Side-chain changes in a minibinder against a Clathrus columnatus lectin domain

The surface covered by this helical, 91-residue minibinder lay across several strands and loops of a ricin B lectin domain-containing protein from Clathrus columnatus. The strands presented a mixture of charged and aromatic side chains, and the loops added proline, histidine, isoleucine and threonine. All structures and effects on binding described here were computed, and none was tested by experiment.

Target sequence: MSTIKPNQAYSIECLHFDSEPAGRTLTVTGSEPGDPVLCDVNYHNKNQQFFLSPVKKSTGYNFTPVHPKSNIFVGLFTPGARVISTPDQKQEFFLRKTHPIYPNVYQIFVEVGNEEYAFQAEETSVRPGYPREITLQPSNPTNKCQMWRFVPVN

Starting binder: MSAEDERRFRELIRRLRSIDLADFDAYAIILQALLNIARRNPEALELFEREYEKAEREAPDSMVARIFENSFENLEDLVERRRRREARRRR

Structure prediction before any mutation:
Amino acid sequence: MSTIKPNQAYSIECLHFDSEPAGRTLTVTGSEPGDPVLCDVNYHNKNQQFFLSPVKKSTGYNFTPVHPKSNIFVGLFTPGARVISTPDQKQEFFLRKTHPIYPNVYQIFVEVGNEEYAFQAEETSVRPGYPREITLQPSNPTNKCQMWRFVPVN
Amino acid sequence: MSAEDERRFRELIRRLRSIDLADFDAYAIILQALLNIARRNPEALELFEREYEKAEREAPDSMVARIFENSFENLEDLVERRRRREARRRR
Repeated sequence: MSTIKPNQAYSIECLHFDSEPAGRTLTVTGSEPGDPVLCDVNYHNKNQQFFLSPVKKSTGYNFTPVHPKSNIFVGLFTPGARVISTPDQKQEFFLRKTHPIYPNVYQIFVEVGNEEYAFQAEETSVRPGYPREITLQPSNPTNKCQMWRFVPVN
Repeated sequence: MSAEDERRFRELIRRLRSIDLADFDAYAIILQALLNIARRNPEALELFEREYEKAEREAPDSMVARIFENSFENLEDLVERRRRREARRRR
């Protein structure tokens, strides 16, 4: 149905926050190694827009923001690991369509043995109104915090 | 595929066919159960494909057909990921 296109930028919106007027979307916060990737209000900035590059001989993708030059990365595939960005390493993530009607909604995940860990936006933050951390958590396909709508930009 | 896994897989297919479309959590649970069985039994993809083709013939462009299409695509991706992983290990 819907197909991710390699030369198309996407805003990647977390479904849990659809009740908020602007929603919240995947956001790279800087270009230094280890800078966090957060689920923040969509300001339509280039750090909230992503290219997905197919990995050769695989079905997954590398995620890179339109700006800054960086890669979405997770240092260790374990529950609670924070999603970060780094200029130095590409990393492969897989997509699973999780909505039977809306073909642009996916889980974003990695495999560890027979287990899958998905990107999960945290429901709360250390301060009200702050962007939410994104961590790896055991796959739960009913959890809207693990559901991401890929919206073409321009 | 064991007789138990096949029975469970066919039951999950029957549940997909009768799913209440207002309850998307039910779809996610059924899909995950189908994926778990297919992870152990890649040949289940062919069984599911036959049921997907039947749903498409009986009710083209229906919501049930869309549910089966999305499920088939996820099962196909799982099998392909395993096939590519095995091929890399054998090089």

The binder's second helix lay against the target's His99, Pro100 and Ile101 loop and against Pro141 and Thr142. Its fourth helix ran from Ile101 past Lys97 to Thr59 of the target, with arginines reaching the target's Glu111 and Glu116.

The first mutant carried Ile19Leu, at a binder loop position that had no steady contact with the target. The change was predicted to be favorable for binding, and this mutant became the running best. Leu19 only grazed the target's Pro100, but binder Tyr27, Ile67 and Asn70 gained packing nearby, while Ile29 and Gln32 lost theirs. Leucine's different branching may have let the helices settle toward the Pro100 loop.

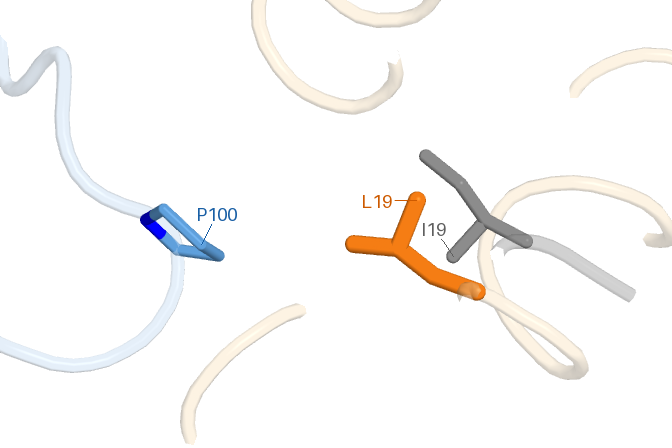
Ile19Leu near target Pro100, with the old side chain in gray, the new one in orange and the target in blue. Throughout, dashed lines are the polar contacts of just the one model drawn; the text counts only contacts that most of the models share.

Leu19Ala came with Asn74Asp and Asp77Glu in the fourth helix. Leu19 had brushed the target's Pro100, Asn74 had lain against Arg96 and hydrogen-bonded to the Lys97 backbone, and Asp77 had bonded to Thr59. This binder was expected to bind far less avidly than the running best, and it could not be placed reliably. Aspartate lacks asparagine's hydrogen-bond donor, which was one possible cause.

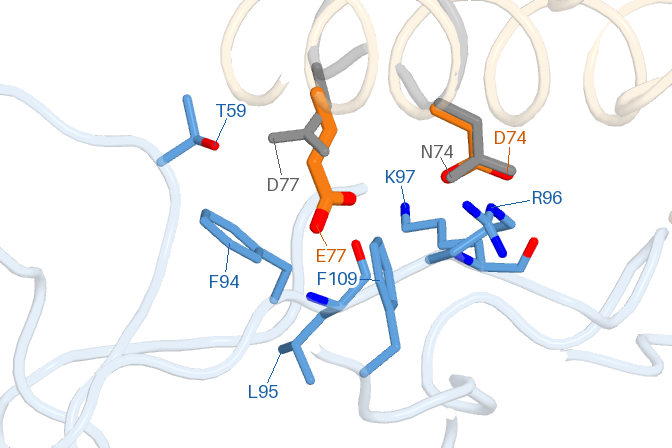
Asn74Asp and Asp77Glu, laid onto the earlier pose near target Thr59, Arg96 and Lys97.

Leu21Lys, Asn74Lys and Glu80Gln replaced a loop leucine resting on the target's Pro100 and Ile101, the asparagine bonded to Lys97, and a fourth-helix glutamate against Thr59. The mutant was a far weaker predicted binder than the running best. No dependable binding geometry emerged. Lysine probably suited neither the nonpolar Pro100 patch nor the positively charged neighborhood of Arg96 and Lys97.

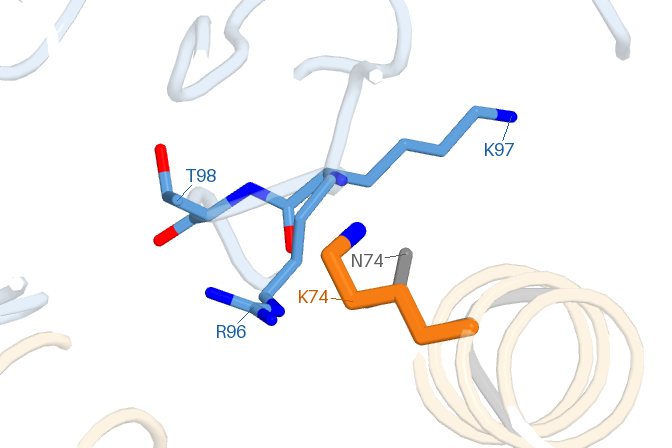
Asn74Lys, laid onto the earlier pose near target Arg96, Lys97 and Thr98.

Glu69Val, Asn70Arg and Asp77Ser all fell in the fourth helix. Glu69 had no steady partner, Asn70 had touched the target's Lys97 and bonded to the backbone of His99 and Pro100, and Asp77 had bonded to Thr59. Under these changes, computed affinity moved sharply downward, and the binder's position became uncertain. Arginine may have been too bulky and too positive beside Lys97.

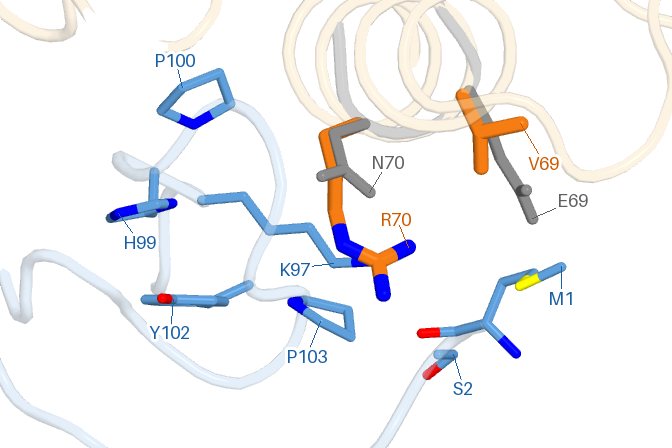
Asn70Arg and Glu69Val, laid onto the earlier pose near target Met1, Lys97, His99 and Pro100.

Phe24Asn and Asp25Phe in the second helix were combined with Asn74Phe. Phe24 had covered the target's His99 and Pro100, Asp25 had touched Thr142, and Asn74 had held the Lys97 backbone. The set was predicted to be highly unfavorable for binding, and no trustworthy complex resulted. Loss of nonpolar packing at 24 or of the hydrogen bond at 74 could have been responsible.

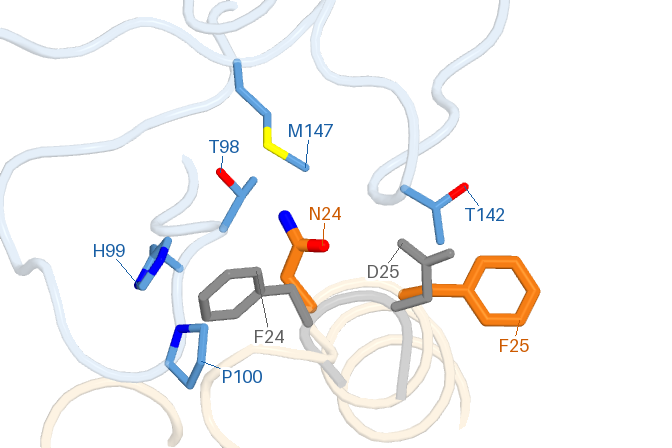
Phe24Asn and Asp25Phe, laid onto the earlier pose near target His99, Pro100 and Thr142.

Tyr27Phe and Leu31Gln, both in the second helix, came with Asn70Thr. Tyr27 had lain across the target's Thr98, His99 and Pro100, Leu31 had grazed Arg96 and Lys97, and Asn70 had bonded to the loop backbone. This binder was expected to bind far more avidly than the running best, and all three changes were carried forward. Phe27 kept the ring's contacts, Gln31 had no steady partner, and Thr70 stayed against Lys97. A ring without a hydroxyl and a compact threonine may have fitted the loop better, although no change was tested alone.

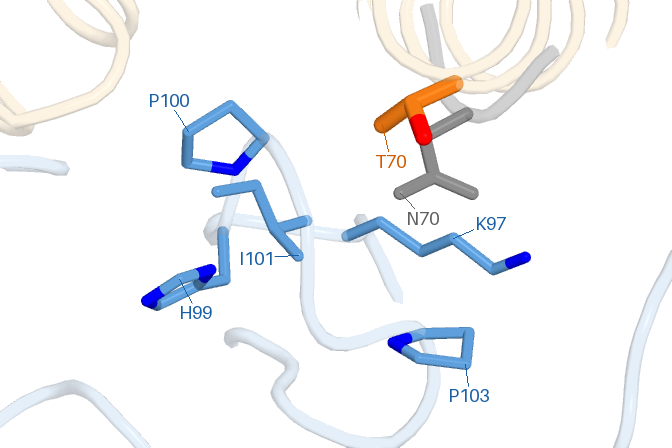
Asn70Thr beside target Lys97, His99 and Pro100.

Phe27Gln, Arg39Glu and Thr70Ser altered that ring, a second-helix arginine paired with the target's Glu111 and Glu116, and the threonine against Lys97. The mutant was modelled as a much weaker binder than the running best, with no reliable placement. Plausibly, glutamine could not replace the aromatic surface, and Glu39 was repelled by the target's glutamates.

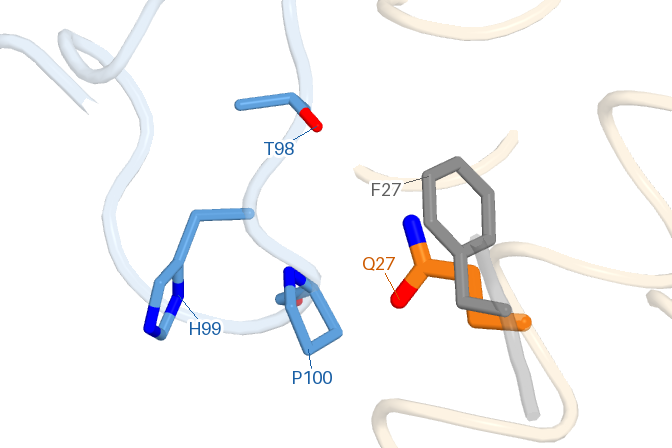
Phe27Gln beside target Thr98, His99 and Pro100.

Thr70Leu, Glu80Gln and Arg88Lys changed fourth-helix residues that had touched the target's Lys97, Thr59 and, faintly, Lys57. Predicted affinity moved steeply downward. Leu70 and Gln80 kept their partners and Lys88 lost only a marginal one, so the contacts explained little. Leucine may have been too large or too nonpolar for a site close to the loop backbone.

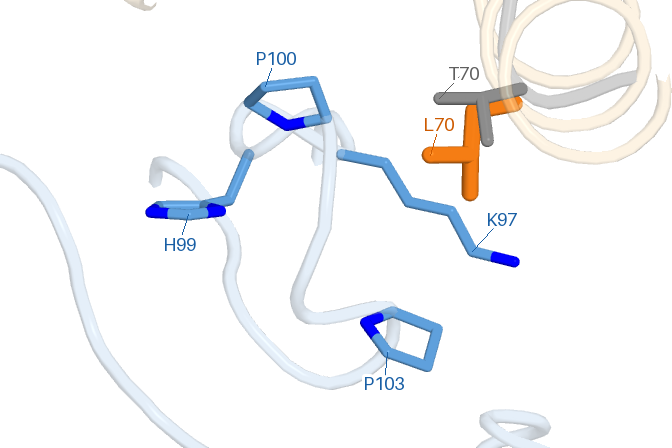
Thr70Leu beside target Lys97, His99, Pro100 and Pro103.

Glu76His replaced a fourth-helix residue with no steady target contact. The change was computed to be neutral for binding and was not kept. His76 also stayed clear of the target, which probably explained the tolerance. Binder Arg39 lost its salt bridge to Glu111 at no evident cost.

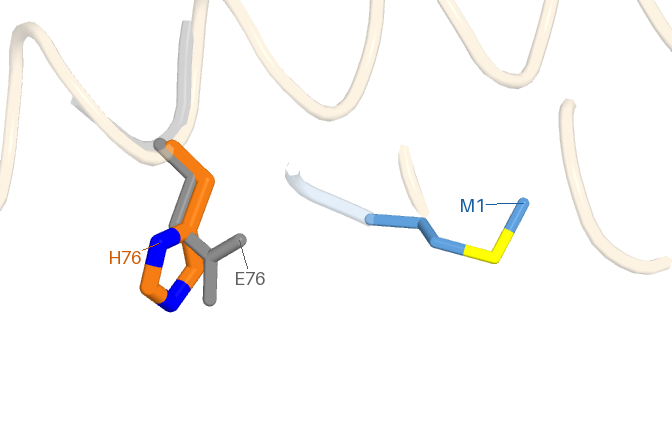
Glu76His with target Met1.

Arg66Met changed a fourth-helix residue that had skimmed the target's Pro100 and Ile101. This binder was expected to bind about as avidly as the running best, which stayed in place. Met66 skimmed the same residues and the target's Met1, presumably burying too little surface to matter.

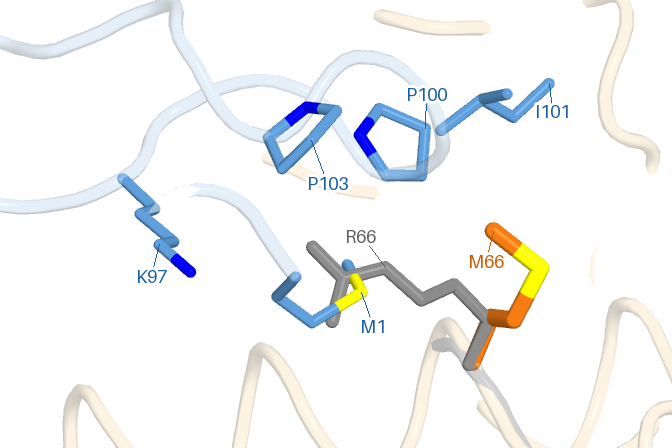
Arg66Met near target Met1, Pro100 and Ile101.

Met63Ser, Ile67Leu and Glu76Ser also lay in the fourth helix. Met63 had touched the target's Ile101, Ile67 had touched Pro100, and Glu76 had been free. The mutant was essentially no different from the running best in predicted binding and was set aside. Leu67 stayed on Pro100, and Ser63 let go of Ile101 while binder Phe24 reached it, perhaps compensating.

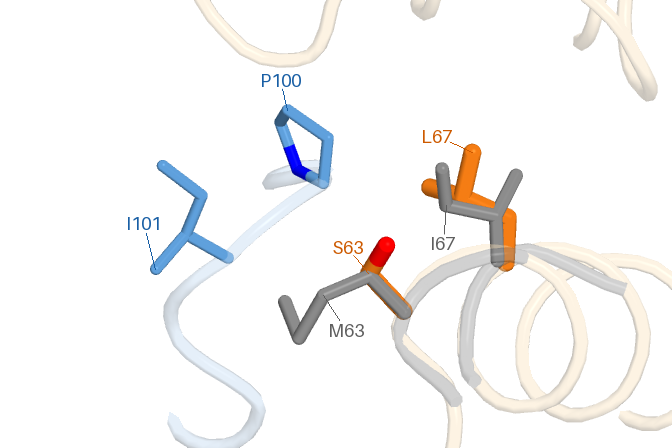
Ile67Leu and Met63Ser near target Pro100 and Ile101.

Leu21Met, Phe24Leu and Met63Leu surrounded the same target loop, where Leu21 now only grazed Ile101, Phe24 covered His99 and Pro100, and Met63 rested on Ile101. Modelled affinity hardly moved, and the changes were not kept. Met21 met Ile101 more fully and both leucines preserved the old contacts, suggesting that this patch accepted several nonpolar shapes.

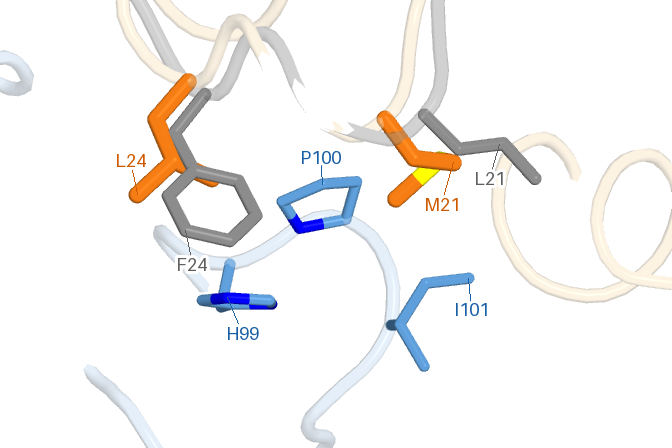
Phe24Leu and Leu21Met beside target His99, Pro100 and Ile101.

Leu21Ile and Phe24Val revisited two of those positions, together with Glu73Asp at a fourth-helix salt bridge to the target's Lys97. The combination was predicted to be favorable for binding and became the running best. Ile21 rested against Ile101, Val24 retained His99 and Pro100, and Asp73 kept the bridge while touching the target's Met1. Branched hydrocarbons and a shorter acid may have fitted more snugly, but their contributions could not be separated.

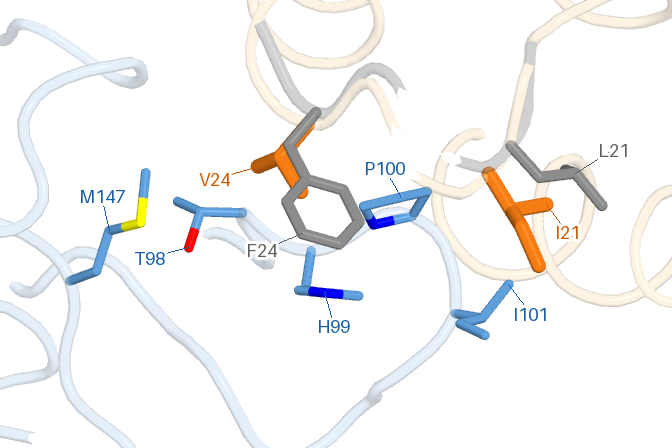
Phe24Val and Leu21Ile beside target His99, Pro100 and Ile101.

Ile67Leu, Glu86Arg and Arg88Ala changed a residue on the target's Pro100, a fourth-helix residue without a partner, and one that brushed Lys57. This binder was expected to bind less avidly than the running best. Leu67 stayed on Pro100, neither Arg86 nor Ala88 held the target, and binder Arg39 and Arg82 gained bridges to Glu111, so the contacts gave no clear explanation. Since Ile67Leu had been tolerated in another combination, the other changes were likelier causes.

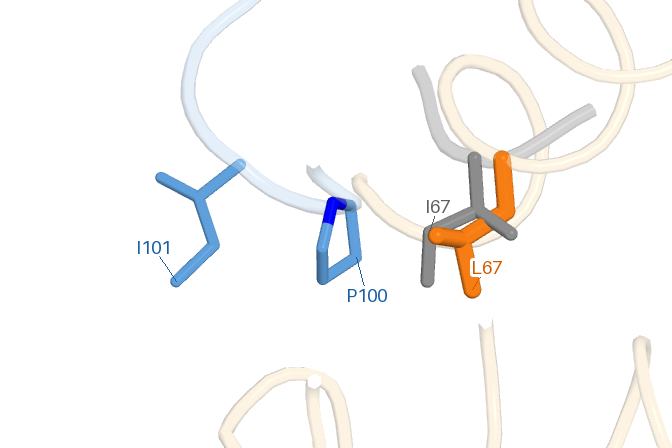
Ile67Leu near target Pro100 and Ile101.

Ala28Tyr in the second helix came with Arg81Trp and Arg82His in the fourth. Ala28 had sat against the target's Pro141 and Thr142, Arg81 had lain on Phe94 and Phe109 while pairing with Glu111 and Glu116, and Arg82 had bonded to Asn114. The mutant was a far weaker predicted binder than the running best and lacked a well-defined pose. Tyrosine may have crowded the alanine's site, and tryptophan could not supply arginine's charge.

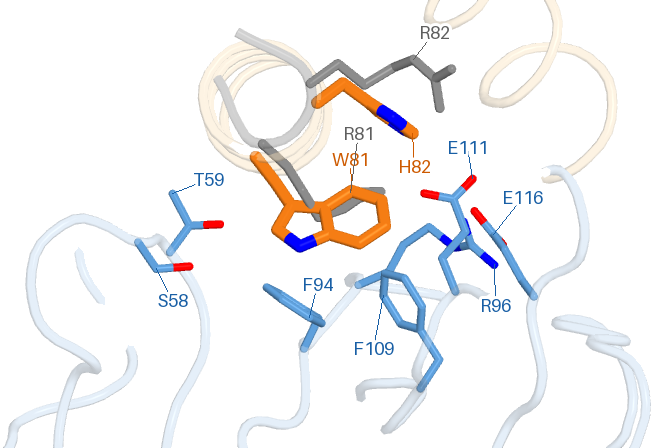
Arg81Trp and Arg82His, laid onto the earlier pose near target Phe94, Phe109, Glu111 and Glu116.

The best design overall carried Ile19Leu, Leu21Ile, Phe24Val, Tyr27Phe, Leu31Gln, Asn70Thr and Glu73Asp, and its predicted binding was far better than that of the start.

Final binder: MSAEDERRFRELIRRLRSLDIADVDAFAIIQQALLNIARRNPEALELFEREYEKAEREAPDSMVARIFETSFDNLEDLVERRRRREARRRR

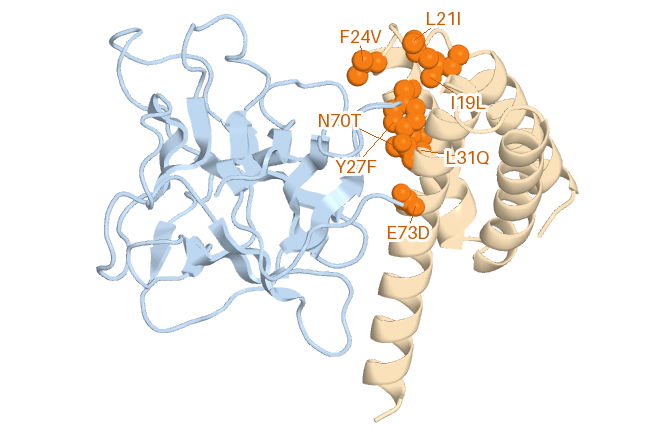
The final complex, with the target in pale blue, the binder in pale orange and the changed side chains as orange spheres.

The predictions favored a nonpolar cover for the target's His99, Pro100 and Ile101, built from binder Phe27 and aliphatic residues at 21, 24 and 67. Around the target's Lys97 they favored a compact threonine at 70, an acid at 73 and a backbone-bonding asparagine at 74. The best design also kept a small Ala28 against Pro141, Asp77 bonded to Thr59, and arginines at 39, 81 and 85 facing the target's glutamates. Judging from combined changes, the things to avoid were polar residues at 21, 24 or 27, bulk at 28 or 70, replacement of Asn74, and loss of positive charge opposite the target's Glu111 and Glu116.